# A nanobody against a DUF309 protein

The target was a DUF309 domain-containing protein from the Terrabacteria group, although the sequence used may represent only one domain.

Target sequence: MNTELPARQPNNRRTDPASAGDEAARRGPLPAKVLEGIRLFNAREFFEQHEALEEAWLAEPGPVRDLYRGILQIGVGFYHLERQNFRGARNLLSYGMDRLEPFEPACRGVDVRGLRAAALRCRTDLERLGRERITEFDRSLIPRVRLDESVQVAPGQGGSQTSAASANPKG

Starting nanobody (VHH) sequence: EVQLVESGGGLVQTGDSLRLSCAASGSAFDDMANAWFRQAPGKQRELVARVAGNGLIKYADFAKVRFTISRDTAKQTVYLQMSSLRPEDTAVYYCAVVNLRDGYWGQGTQVTVSS

Structure prediction before any mutation:
Amino acid sequence: MNTELPARQPNNRRTDPASAGDEAARRGPLPAKVLEGIRLFNAREFFEQHEALEEAWLAEPGPVRDLYRGILQIGVGFYHLERQNFRGARNLLSYGMDRLEPFEPACRGVDVRGLRAAALRCRTDLERLGRERITEFDRSLIPRVRLDESVQVAPGQGGSQTSAASANPKG
Amino acid sequence: EVQLVESGGGLVQTGDSLRLSCAASGSAFDDMANAWFRQAPGKQRELVARVAGNGLIKYADFAKVRFTISRDTAKQTVYLQMSSLRPEDTAVYYCAVVNLRDGYWGQGTQVTVSS
């Protein structure tokens, strides 16, 4: 039996960006490991979110894995920012924004457009400050990943929702 | 660009050992994480073992006792030593090498464990 990684070689094979945006791949709940990674991102535990999202990314054969990778990269950008690594922060924010582009405006309940916009603002302000002023970066600009919780309810688990709790938490 | 080639799979009997190898080309392993995943027919791909760039190792629960991940950076090779193999270990085993920008997977190597 020859079972291979589904259709995708390493990300440098550049299959088809439209596959990353496939309508079917954009629907449905996120895996538990991705939800864990997002929770860690939103707690500003950027190294730990990287570990969770990397595991999820490596386990995902379909194009939606690039959603996980993009979130992961933005979080690692902030990890580097916290360590005053200017080049690392700038580069990883850029990589993550690029990786996420096909998933705009939203994918699997993740507000992708919001995240990309916040990452762009952070990178712009980081570049304005420059390497020598990196300690002046306004950490209040660091976003939370906004998540529509109603999308994450598995079939048959949907309890009654009586509030706007399905809206993503605010950072 | 990194290319990965897995080897060492095959047909073995319950209780046997196998060592899987994953040789990388094109760049050094430095600062990259290495992982083994497996996928049995009809099942989702699951982590077996991971070694981070800093050397920290994580195993899936089913692998903690029976499997060992290691790497030889001079040879750009990561290994998975599998001991006490069981029929439920039958799967295609994939290696992955990742850094913070990109990730690479091999084509997989079949491991079949007969009773």

The site combined helices and loops. The target's helices offered acidic groups (Glu51, Glu54, Glu55), hydrophobic side chains (Trp57, Leu58, Leu72, Val76, Leu92) and hydrogen-bonding partners (Arg69, Gln73, Tyr95), while the loops came from both ends of the chain.

All structures and binding effects described here came from computation rather than measurement. Residues are numbered sequentially along each chain, not by an antibody scheme. Each mutant was made from, and compared with, the best design up to that point, called the parent. The first parent was the starting nanobody, which could not be placed reliably on the target.

## The CDR3 loop and its neighbours

The first mutation was tyrosine 104 to isoleucine, at the end of the binder's CDR3. With the parent's placement uncertain, the tyrosine had no known partners. The resulting mutant was predicted to be a looser binder than the parent and was set aside. Its placement was also uncertain, so no contact explained the loss.

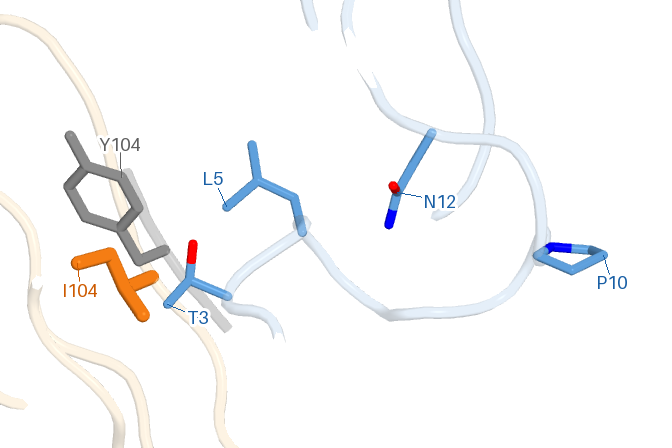
Tyrosine 104 to isoleucine, with the old side chain in gray, the new one in orange, and target Thr3, Leu5, Pro10 and Asn12 in blue. Here and below, any dashes link polar atoms that lie close in one sampled model; the description keeps to bonds found in a majority of the models.

Arginine 101 to lysine exchanged one positive CDR3 side chain, whose contacts were unknown, for another. As a result, predicted affinity decreased, and the arginine stayed. No dependable binding mode emerged. Lysine keeps the charge but lacks the flat guanidinium group and its several hydrogen-bond donors, so charge alone may not have been enough here.

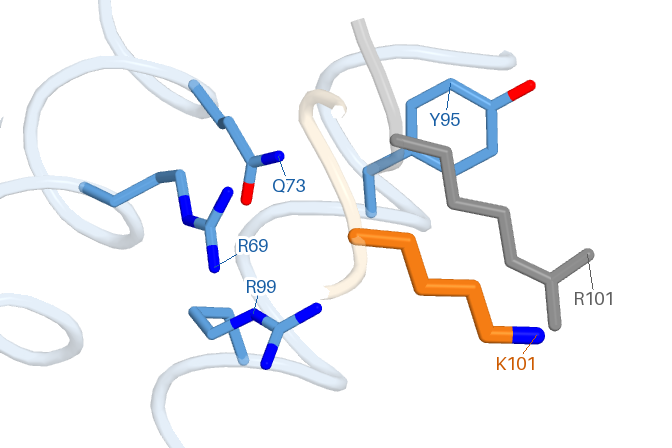
Arginine 101 to lysine, shown with target Arg69, Gln73, Tyr95 and Arg99.

Glycine 103 to methionine added a long, flexible side chain at another CDR3 position without assigned partners. With methionine installed, the nanobody was expected to be an inferior binder, and the mutation was dropped. The complex remained ill defined, leaving excess bulk as only a possible cause.

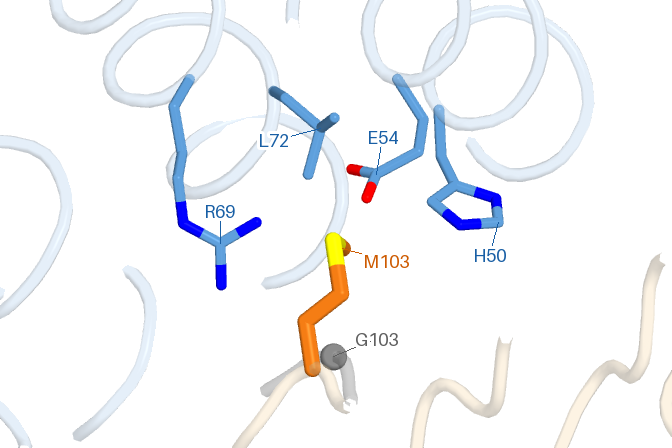
Glycine 103 to methionine, in an overlay with target His50, Glu54, Arg69 and Leu72.

The next mutant combined alanine 28 to glycine in CDR1, asparagine 54 to aspartate in CDR2 and glycine 103 to alanine in CDR3. None of the old residues had established contacts. Carrying all three, the binder formed a stronger modelled interaction than the parent and took its place.

The nanobody now had a well-defined position, with its Ala103 against target Trp57, while its Gly28 and Asp54 made no lasting contact. A methyl group resting on an indole ring was a plausible source of the gain, but no mutant separated the three changes.

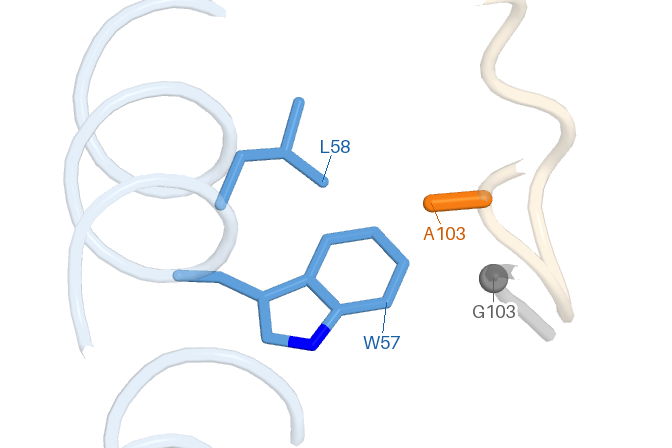
Glycine 103 to alanine, shown with target Trp57 and Leu58.

## CDR2 and the acidic helix

Lysine 58 to arginine altered a CDR2 residue that formed a salt bridge with target Glu55 and lay near the like charge of target Lys33. The resulting mutant was computed to bind more tightly and became the parent. The binder shifted, but both the bridge and the nearby positive charge remained. The contacts therefore did not explain the gain, although arginine's broader charged group may have paired better with the carboxylate.

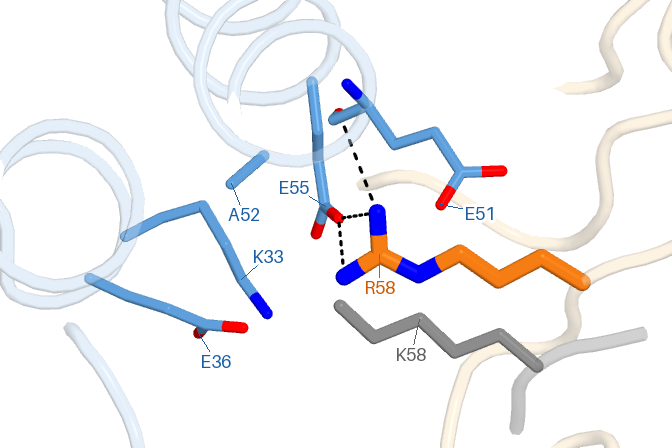
Lysine 58 to arginine, shown with target Lys33, Glu36, Glu51, Ala52 and Glu55.

## CDR3 against the helices

Asparagine 99 to tryptophan, arginine 101 to valine and aspartate 102 to tyrosine were made together. Binder Asn99 had grazed target Trp57, and Asp102 had brushed both Trp57 and Arg69. Binder Arg101 had made a backbone hydrogen bond with target Arg69, and had both hydrogen-bonded to and lain against target Tyr95.

As a result of these mutations, predicted affinity fell sharply, and the parent was kept. The mutant had no trustworthy placement. Losing the arginine's hold on Tyr95 was a likely factor, though the two new aromatic rings could also have crowded the loop.

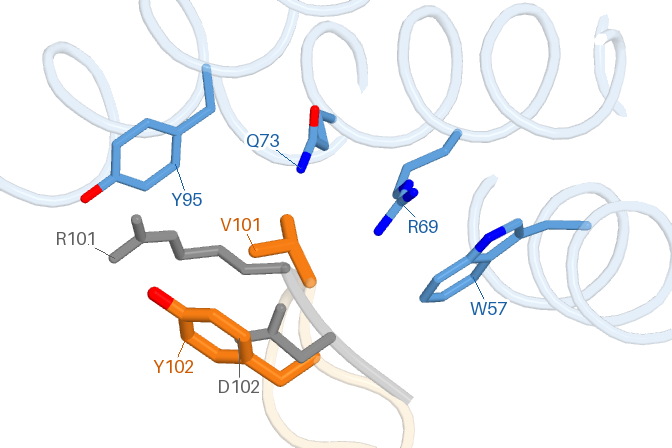
Arginine 101 to valine and aspartate 102 to tyrosine, in an overlay with target Trp57, Arg69, Gln73 and Tyr95.

Another mutant joined valine 98 to arginine, leucine 100 to glutamate and arginine 101 to leucine. Binder Val98 had rested on target Leu58. Binder Leu100 had touched target Val76 and Leu92 and made a backbone hydrogen bond with Gln73, while Arg101 had engaged target Arg69 and Tyr95.

With these installed, the nanobody was predicted to be a far inferior binder and was discarded. It no longer adopted a clear orientation. Charges placed against hydrophobic surface probably shed water without compensation, but that cost could not be separated from the loss of Arg101.

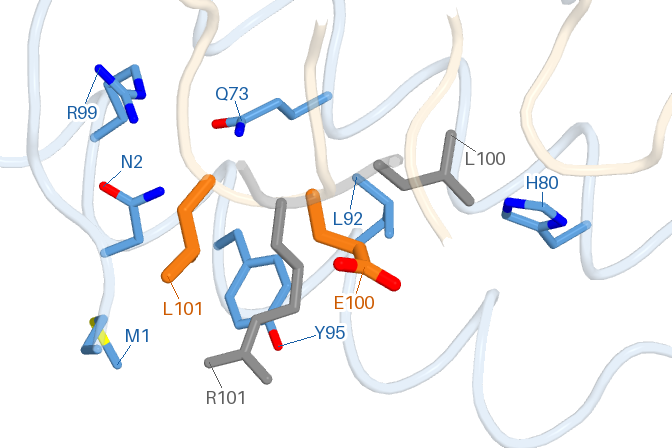
Leucine 100 to glutamate and arginine 101 to leucine, shown with target residues including Gln73, His80, Leu92 and Tyr95.

Valine 98 to leucine, aspartate 102 to glutamate and alanine 103 to serine each enlarged a CDR3 side chain slightly. The valine had leaned on target Leu58 and the alanine on target Trp57, while the aspartate had only skimmed Trp57 and Arg69.

Carrying these mutations, the binder formed a much weaker modelled interaction, and none was retained. Its position on the target became uncertain. The fit around target Trp57 and Leu58 may have left little room for added bulk or polarity, though no single mutation could be blamed.

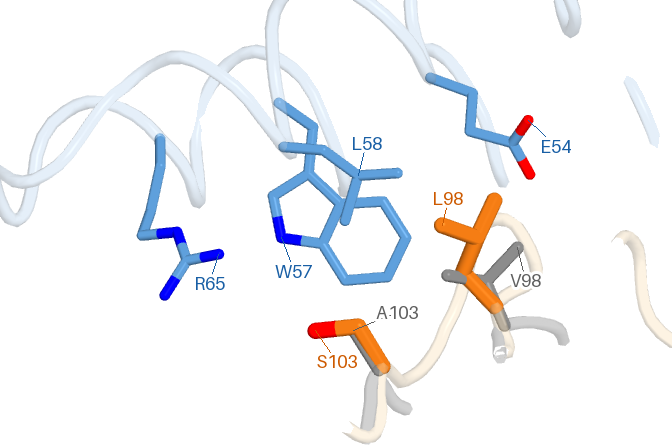
Alanine 103 to serine and valine 98 to leucine, in an overlay with target Glu54, Trp57, Leu58 and Arg65.

Leucine 100 to proline replaced the CDR3 residue that lay against target Val76 and Leu92 and shared a backbone hydrogen bond with Gln73. The resulting mutant was predicted to be a tighter binder and became the parent.

Pro100 kept the Gln73 bond and the Val76 contact, and met target Leu72 in place of Leu92. As the binder shifted, its Val98 also gained contact with target Glu54 and Trp57. Proline is nonpolar and restricts the backbone, so it may have held CDR3 in a shape that suited the helices.

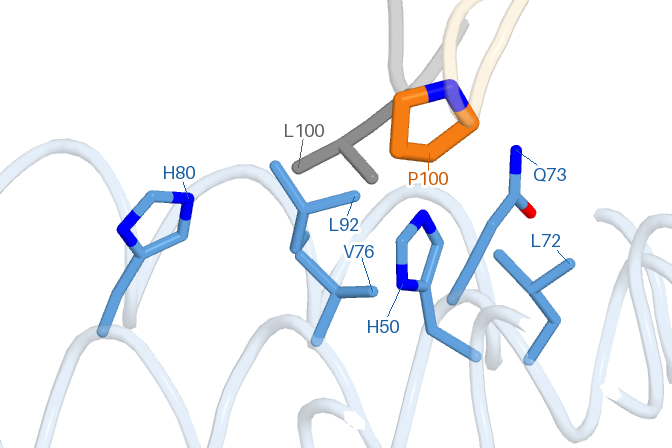
Leucine 100 to proline, shown with target residues including Leu72, Gln73, Val76 and Leu92.

## The arginines of CDR2 and CDR3

Arginine 58 to threonine put a short, neutral side chain where CDR2 had formed a salt bridge with target Glu55. As a result, computed affinity decreased greatly, and the arginine was retained. The binder moved, and its Thr58 found no consistent partner. Since this mutation was made alone, it suggested that a long, positive side chain reaching the acidic helix was important.

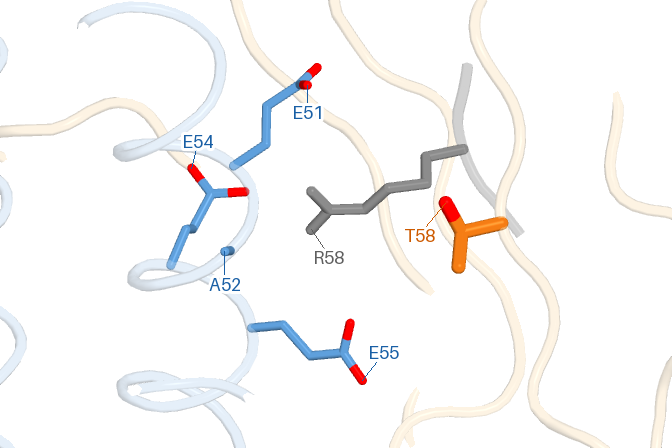
Arginine 58 to threonine, shown with target Glu51, Ala52, Glu54 and Glu55.

Arginine 58 to tyrosine was then combined with arginine 101 to histidine and alanine 103 to valine. In the parent, Arg58 had paired with target Glu55, Arg101 had engaged target Arg69 and Tyr95, and Ala103 had sat on target Trp57.

With all three installed, the nanobody was expected to be a much poorer binder, and the parent stood. No reliable complex was obtained. Two largely neutral rings probably could not replace the arginines, and the branched valine may have fitted badly, but the individual costs were unknown.

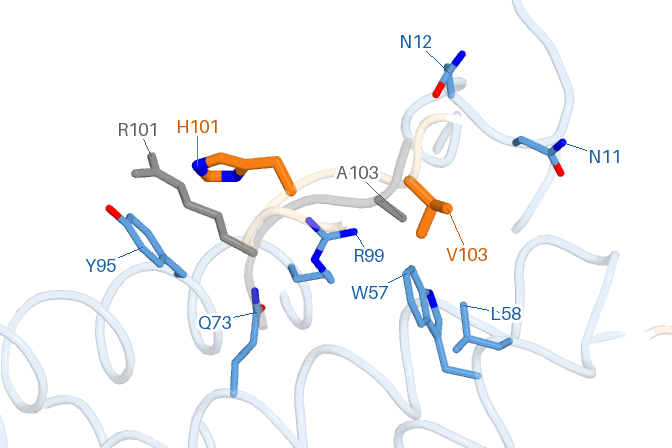
Arginine 101 to histidine and alanine 103 to valine, shown with target residues including Trp57, Leu58, Gln73 and Tyr95.

## Along CDR1 and CDR2

Asparagine 34 to serine shortened a CDR1 residue that had no persistent contact with the target. Carrying serine, the binder formed a stronger predicted interaction and became the parent. Ser34 made no persistent contact either, but the binder shifted and its Pro100 lost touch with target Leu72. The contacts did not account for the gain, which may have come indirectly through the seating of the loops.

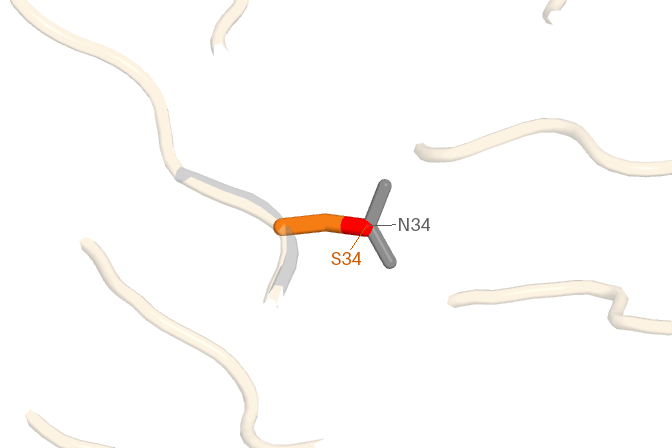
Asparagine 34 to serine, in an overlay with no target residue near enough to be drawn.

Methionine 32 to arginine changed a CDR1 residue that rested on Pro6 in the target's N-terminal loop. The resulting mutant was modelled as a far looser binder and was not kept. Arg32 held no stable contact. In the shifted complex, binder Pro100 regained target Leu72, while binder Arg58 no longer lay against target Glu51. The proline ring probably suited nonpolar methionine better than a charged group.

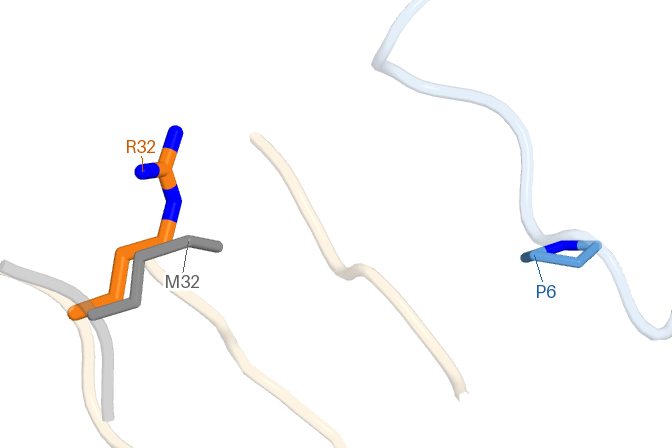
Methionine 32 to arginine, shown with target Pro6.

Glycine 55 to aspartate added a negative charge at a CDR2 position with no regular target partner. Predicted affinity held at about the same level, and the parent was unchanged. The binder moved, but its Asp55 also went unpartnered, probably leaving the carboxylate in water.

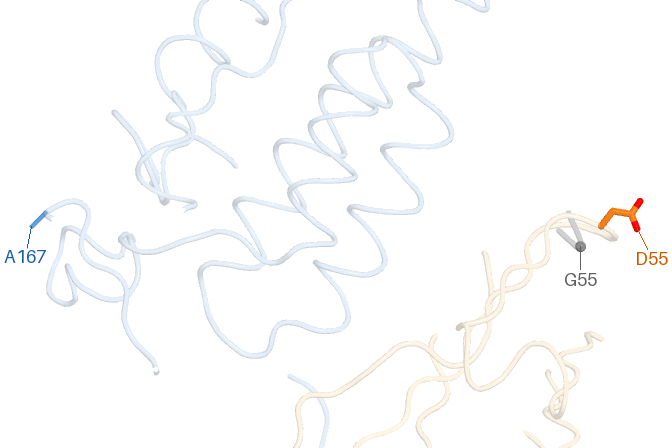
Glycine 55 to aspartate, shown with target Ala167.

Glycine 53 to isoleucine added hydrophobic bulk at another CDR2 position lacking a lasting contact. With isoleucine installed, the nanobody was computed to be a roughly equivalent binder, and the glycine stayed. Ile53 gained no partner, and a shift cost the binder both the Arg50 salt bridge to target Glu51 and the packing of Arg58 against that residue. Those contacts may have been dispensable, or their loss offset in some unseen way.

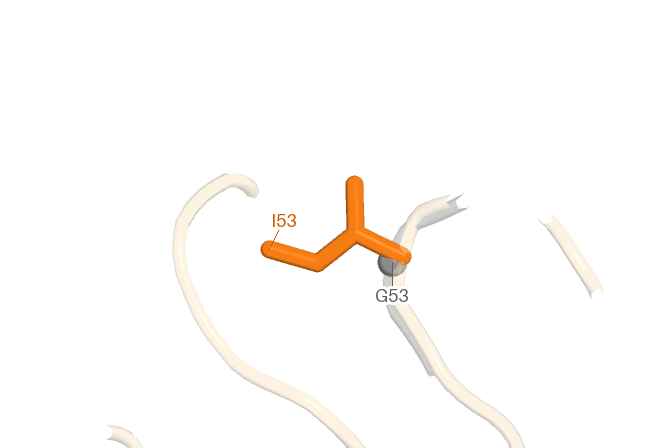
Glycine 53 to isoleucine, in an overlay with no target residue close enough to appear.

Aspartate 30 to serine removed a charge from a CDR1 position that did not consistently touch the target. Carrying serine, the binder formed a modelled interaction that about matched the parent's, and the mutation was not adopted. The binder shifted, but Ser30 likewise stayed unengaged, suggesting that this charge contributed little.

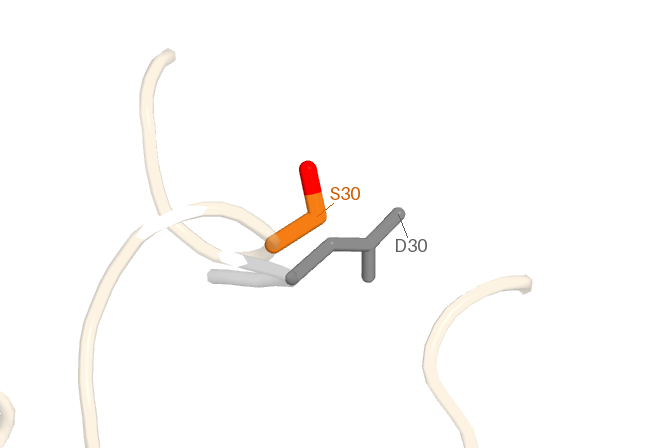
Aspartate 30 to serine, with no target residue within drawing distance.

## The interface as a whole

The best design carried alanine 28 to glycine, asparagine 34 to serine, asparagine 54 to aspartate, lysine 58 to arginine, leucine 100 to proline and glycine 103 to alanine. It was predicted to bind far better than the starting nanobody, through a confidently modelled interface.

Final sequence: EVQLVESGGGLVQTGDSLRLSCAASGSGFDDMASAWFRQAPGKQRELVARVAGDGLIRYADFAKVRFTISRDTAKQTVYLQMSSLRPEDTAVYYCAVVNPRDAYWGQGTQVTVSS

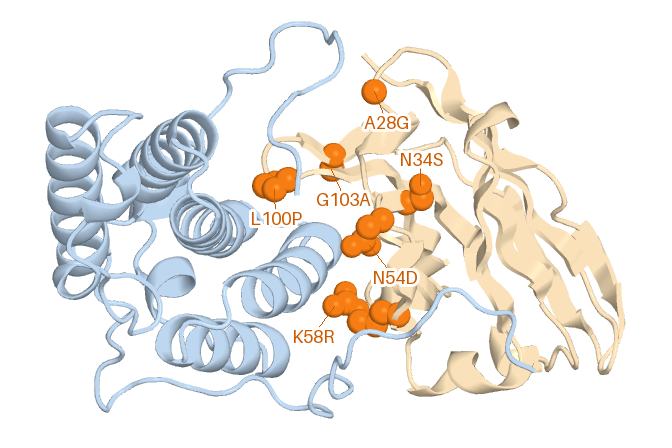
The whole final complex, with the target in pale blue, the binder in pale orange and the side chains that differ from the start as orange spheres.

The predictions favored a CDR3 with compact nonpolar side chains: Val98 and Ala103 on the target's Trp57 and Leu58 patch, and Pro100 against target Val76. The binder's framework extended this surface, with Phe37 and Trp105 on target Leu58, although neither was varied. Arginine was preferred at binder position 101, where it met target Tyr95, and the adjacent Asp102 formed a salt bridge with target Arg69.

Opposite the acidic helix, the predictions favored long, positive side chains. Binder Arg58, paired with target Glu55, outperformed both lysine and threonine, and the untested Arg50 bridged target Glu51 and Glu54. At the target's loops, nonpolar Met32 of the binder was preferred over arginine against Pro6, while binder Leu56 and the backbone of Ila57 met target Ala164 and Ala165. Serine was favored over asparagine at binder position 34, for reasons the contacts did not reveal.

The predictions argued against replacing binder Arg58, Arg101 or Tyr104, and against a positive charge at position 32. They also discouraged charges at positions 98 and 100 and anything larger than alanine at 103, though mostly on the evidence of combined mutations. Binder positions 30, 53 and 55 tolerated the substitutions tried, with no predicted gain.